The target was ferric uptake regulation protein.

Target sequence: MKRRLSEKNAAARLIRAGLDATSHRVRVLMAAANTESPRSAPEILTAVGGSGEINRVTVYRILDLLVERRILNRLDLGEKSQRFCLRDQESTPEHAHLHCIHCDRYLCLAALPVDRAALDGLDLAVKHVDIRLEGVCPECRPEK

Starting nanobody, numbered sequentially along the chain: EVQLVESGGGLVQAGGSLRLSCVASGITGITGFMAWYRQPPGNERDWVATILGSKTYYADSVKGRFTVSRDNAKNTLYLQMNSLEPEDTATYYCWDTLRQIWGQGTLVTVSS

All structures were computer models, and all effects on binding were predicted from them rather than measured.

## Design 1: Q100→Y

Q100, in the binder's CDR3, rested against target L107. With tyrosine there, affinity was estimated to be close to that of the starting design, which was retained. The tyrosine reached target E36 and hydrogen-bonded to the backbone of target C108, but these additions brought no clear benefit.

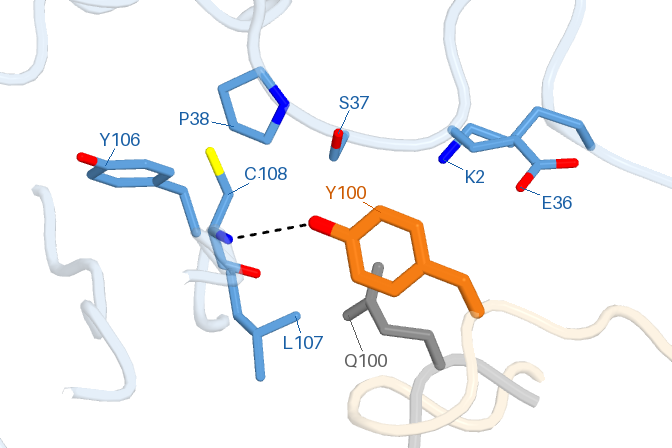
Q100→Y near target E36, L107 and C108, with the old side chain gray, the new one orange and target residues blue. Dashes in these pictures mark polar contacts in a single prediction; the text follows the consensus of the predictions, so the two can differ.

## Design 2: T50→Y/Y57→I/A59→V/L98→N

In CDR2, T50 grazed target A111, Y57 lay against target P113 and A59 met target E90; CDR3's L98 made only glancing contacts. Replacing all four yielded a far looser predicted binder, and the set was dropped. The model could not place it reliably. Crowding at position 50 or loss of the ring at 57 might have contributed, but neither was isolated.

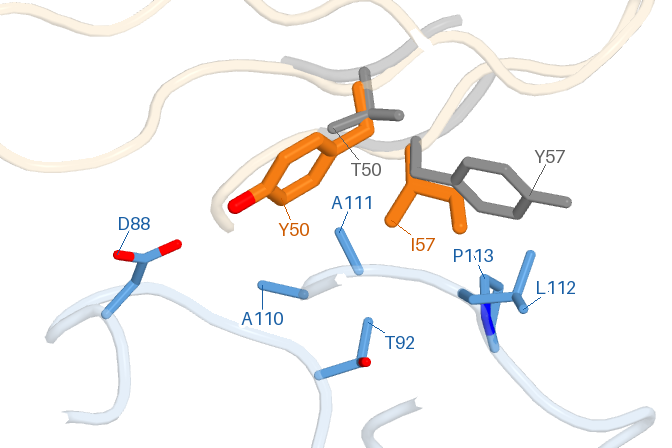
T50→Y/Y57→I laid onto the earlier pose, near target A111, L112 and P113.

## Design 3: A59→N/L98→V/R99→Q/Q100→D

Binder A59 touched target E90, L98 skimmed target L107, L109 and P138, R99 had no regular partner, and Q100 met target L107. Carrying these replacements, the nanobody was predicted to bind more weakly than the starting design, which stayed. No dependable binding geometry emerged, leaving the cause unresolved.

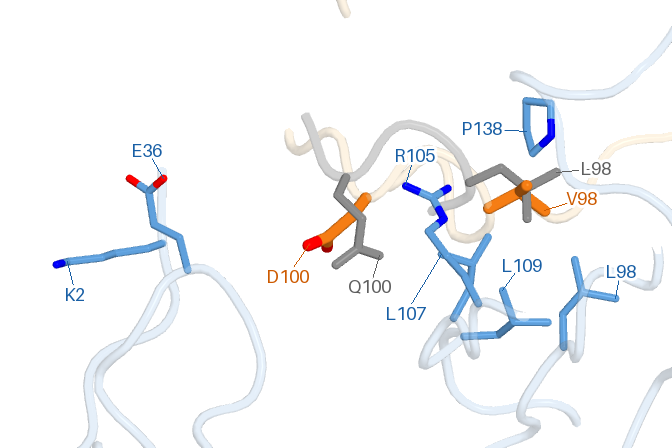
Binder L98→V/Q100→D near target L107, L109 and P138.

## Design 4: F33→Y

F33, in CDR1, leaned on target L109. Predicted binding with F33→Y held about level, and the replacement was not kept. The tyrosine also touched target A110 and L112 and hydrogen-bonded to the A110 backbone. That bond may only have repaid the cost of stripping water from the hydroxyl.

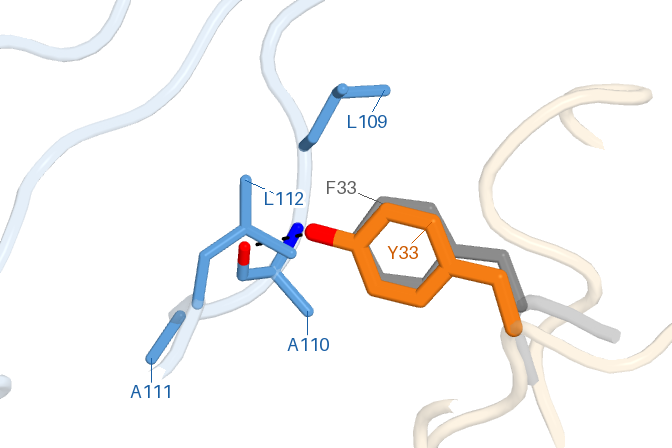
F33→Y beside target L109, A110 and L112.

## Design 5: T97→V

CDR3's T97 sat against L109, on a target strand. In the model, T97→V appeared to improve binding, giving the best design so far. Valine kept that contact, while binder W95 gained target A110 and binder R99 gained target P138. Valine has threonine's branched shape with a methyl in place of the hydroxyl, which probably suited the nonpolar leucine better.

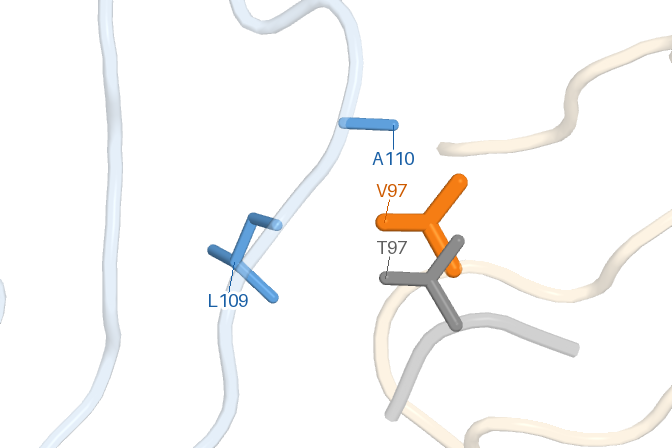
T97→V beside target L109 and A110.

## Design 6: Q100→Y with V97

Binder Q100, still against target L107, was again replaced by tyrosine. Relative to the best design so far, this weakened the predicted association and was set aside. The hydrogen bond to target C108 formed again, and binder F33 and W95 reached target A111, but binder R99 lost target P138. Tyrosine's value here may have depended on how the neighboring loop settled.

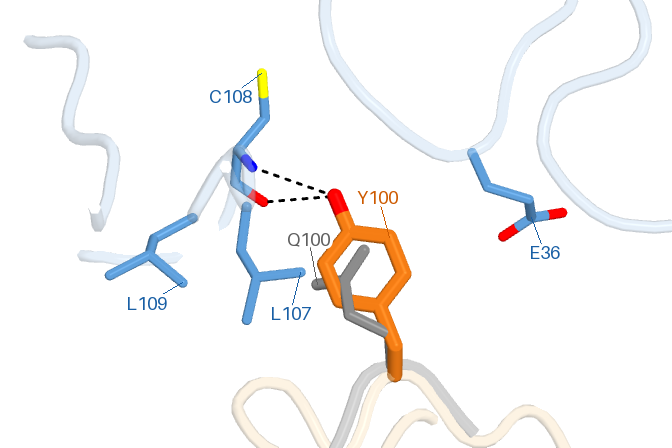
Q100→Y near target E36, L107, C108 and L109.

## Design 7: F33→Y/L52→F/R99→N/Q100→Y

In the V97 binder, F33 contacted target L112, which CDR2's L52 only brushed; R99 met target P138, and Q100 target L107. The combined variant's affinity was estimated to be higher than that of the best design so far, and all four replacements were carried forward.

Y33 and Y100 hydrogen-bonded to the target backbone at A110 and C108, respectively. The larger F52 settled against target L112, and N99 hydrogen-bonded to target R141. Neither tyrosine had helped alone, so the gain could have come from F52, N99 or the combination.

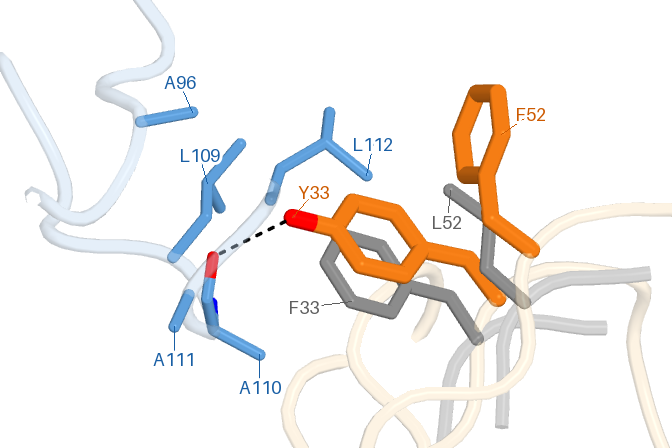
F33→Y/L52→F beside target L109, A110 and L112.

## Design 8: L98→F

Binder L98 now hydrogen-bonded through its backbone to target R141. L98→F yielded a binder predicted to be roughly equivalent to the best design so far, so leucine stayed. The ring added contact with R141 and the bond persisted, suggesting that the main chain mattered more here than the choice of hydrophobic side chain.

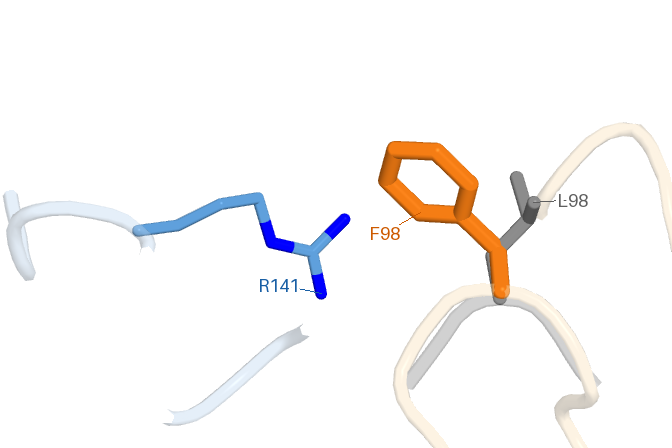
L98→F beside target R141.

## Design 9: W95→M/L98→D/N99→D/Y100→R

In CDR3, W95 covered target L109 and A110, L98 and N99 bonded to target R141, and Y100 engaged target E36, L107 and C108. Computed binding with these replacements worsened greatly, and they were discarded. No trustworthy pose was found. Although the target offered complementary charges in R141 and E36, losing two aromatic rings and adding charges near its leucines plausibly cost too much.

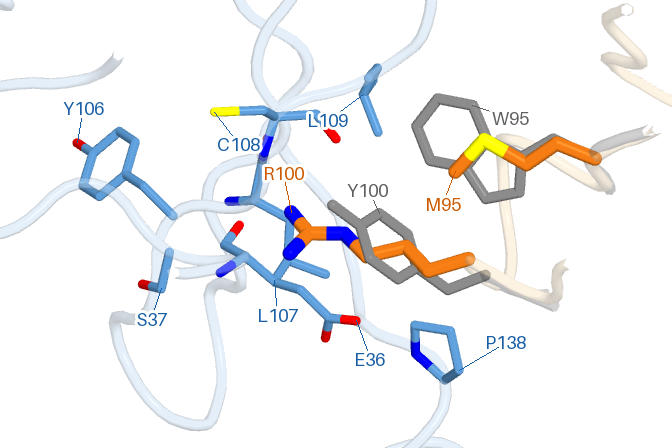
W95→M/Y100→R laid onto the earlier pose, near target E36, L107 and L109.

## Design 10: W95→I

Binder W95, lying across target L109 and A110, was next replaced alone. W95→I appeared to impair predicted binding severely, and tryptophan remained. Isoleucine made no lasting target contact, and binder Y33, Y93 and N99 lost interactions with target A110, M1 and R141, respectively. The short, branched side chain probably could not span the same gap, unsettling other parts of the interface.

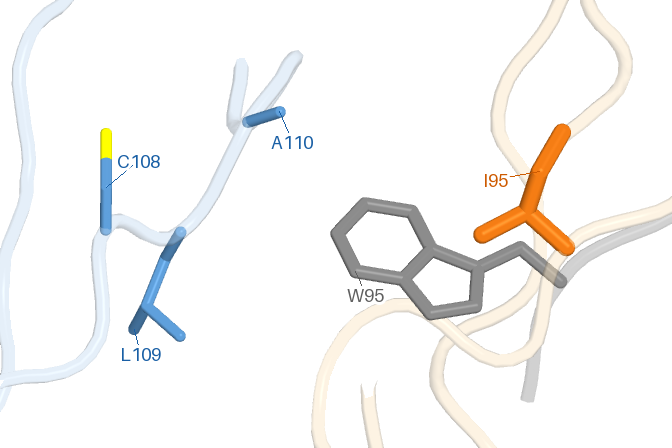
W95→I near target C108, L109 and A110.

## Design 11: V97→S

Binder V97, in contact with target L109, became serine. Relative to the best design so far, this greatly weakened the modelled association and was not adopted. The variant had no convincing placement. With valine outperforming both threonine and serine, this position seemed to need nonpolar bulk against the leucine.

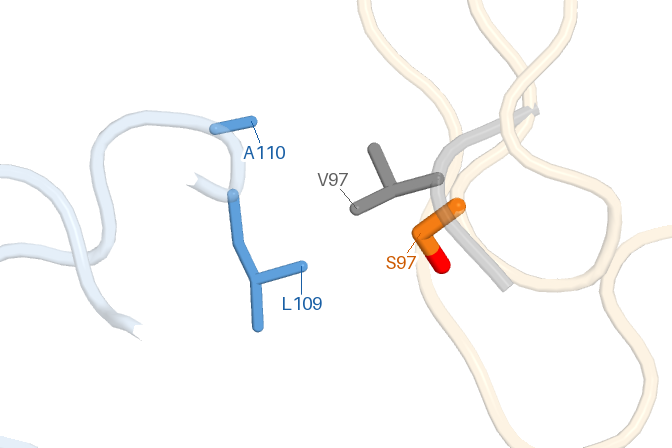
V97→S laid onto the earlier pose, beside target L109 and A110.

## Design 12: T50→E

CDR2's T50 by now hydrogen-bonded to the backbone of target A111. Carrying T50→E, the nanobody was expected to be a far weaker binder than the best design so far, so threonine stayed. The complex could not be modelled with confidence. Both glutamate and the tyrosine in design 2 were larger than threonine, consistent with limited room here; burying a charge may have added to the cost.

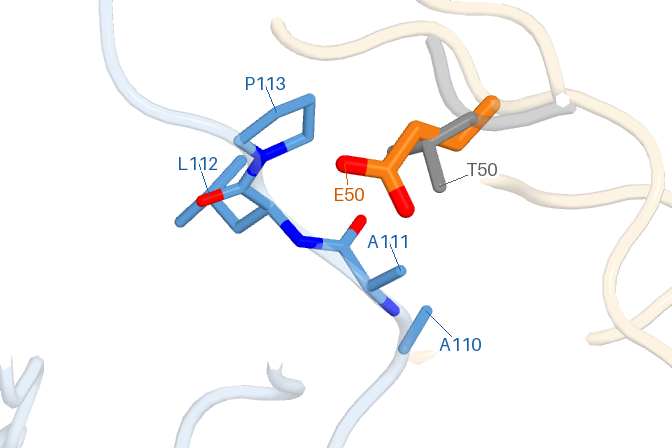
T50→E laid onto the earlier pose, near target A111, L112 and P113.

## Design 13: W95→F

Binder W95, against target L109 and A110, was exchanged for a smaller aromatic. Predicted binding with W95→F worsened, though less than with isoleucine, and tryptophan was kept. Phenylalanine retained A110 but lost L109, suggesting that a single ring supplied only part of the surface needed.

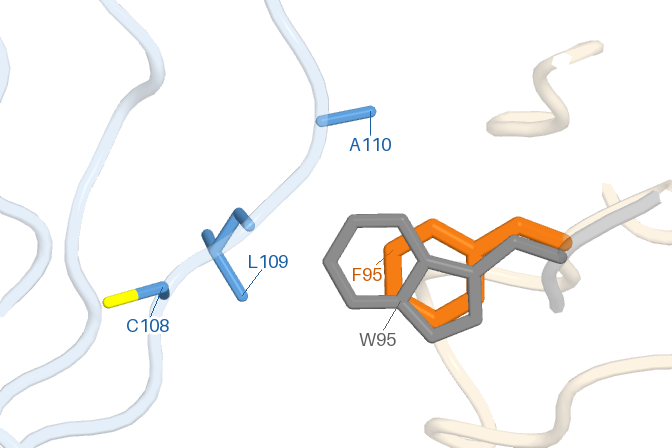
W95→F near target L109 and A110.

## Design 14: Y100→S

Binder Y100 lay against target E36 and L107 and bonded to the backbone of target C108. Y100→S appeared to impair binding in the model and was dropped. Serine held no steady contact, binder N99 lost its bond to target R141, and binder Y93 left target M1. A hydroxyl without the ring's reach was apparently insufficient.

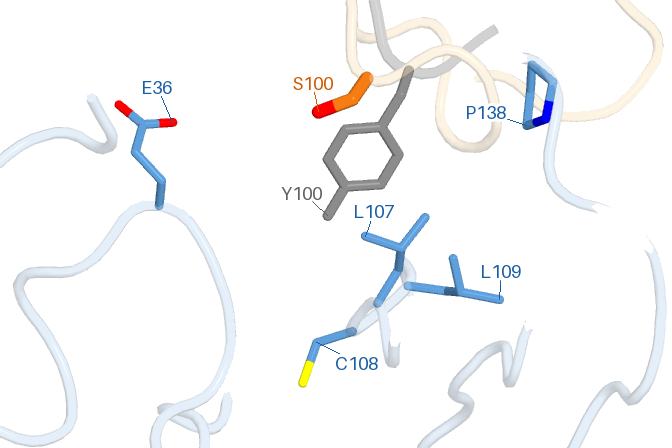
Y100→S near target E36, L107 and C108.

## Design 15: G29→S

G29, in CDR1, had no consistent contact with the target. G29→S yielded a tighter predicted binder than the best design so far and was kept. Serine made no steady contact either, although binder Y100 gained a hydrogen bond to the backbone of target E36. Serine might have restricted the loop's flexibility, but its contacts did not explain the gain.

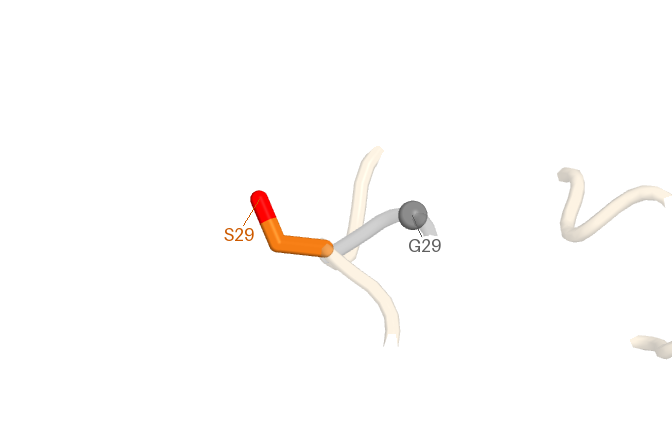
G29→S, with no target residue close enough to be drawn.

## The resulting design

Design 15 was the best overall. It carried G29→S/F33→Y/L52→F/T97→V/R99→N/Q100→Y and was predicted to bind far better than the starting nanobody.

Final sequence: EVQLVESGGGLVQAGGSLRLSCVASGITSITGYMAWYRQPPGNERDWVATIFGSKTYYADSVKGRFTVSRDNAKNTLYLQMNSLEPEDTATYYCWDVLNYIWGQGTLVTVSS

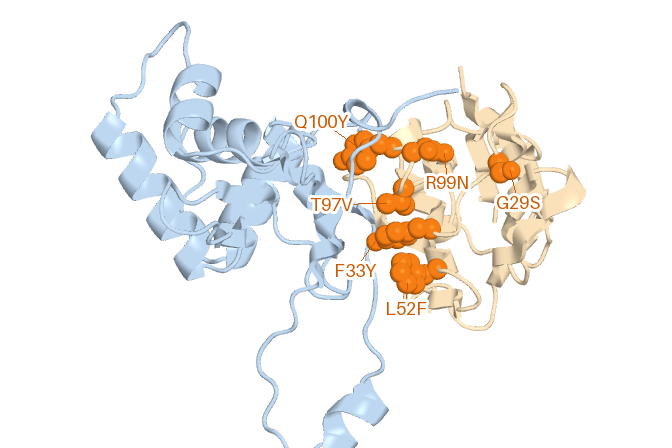
The final complex, with the target pale blue, the binder pale orange and side chains that differ from the start as orange spheres.

The predictions favored a binder that covered target L107 through P113 with nonpolar surface while hydrogen-bonding to that segment's backbone. The clearest preferences in the binder were for a broad tryptophan at 95 and a nonpolar valine at 97, both against target L109, and a small, neutral threonine at 50, bonded to target A111. Binder Y100 outdid serine, and S29 seemed to help indirectly. Binder Y33, F52 and N99 engaged target A110, L112 and R141, respectively, but showed a benefit only as a group with Y100.

The binder's Y57 and framework W47 lay against target P113, while framework Y37, E44 and D46 made polar contacts with target A111, R13 and Q89; none of these was tested alone. The predictions argued against shrinking binder positions 95 or 100, making 97 polar, putting a long, charged side chain at 50, or loading CDR3 with several replacements that included aspartate.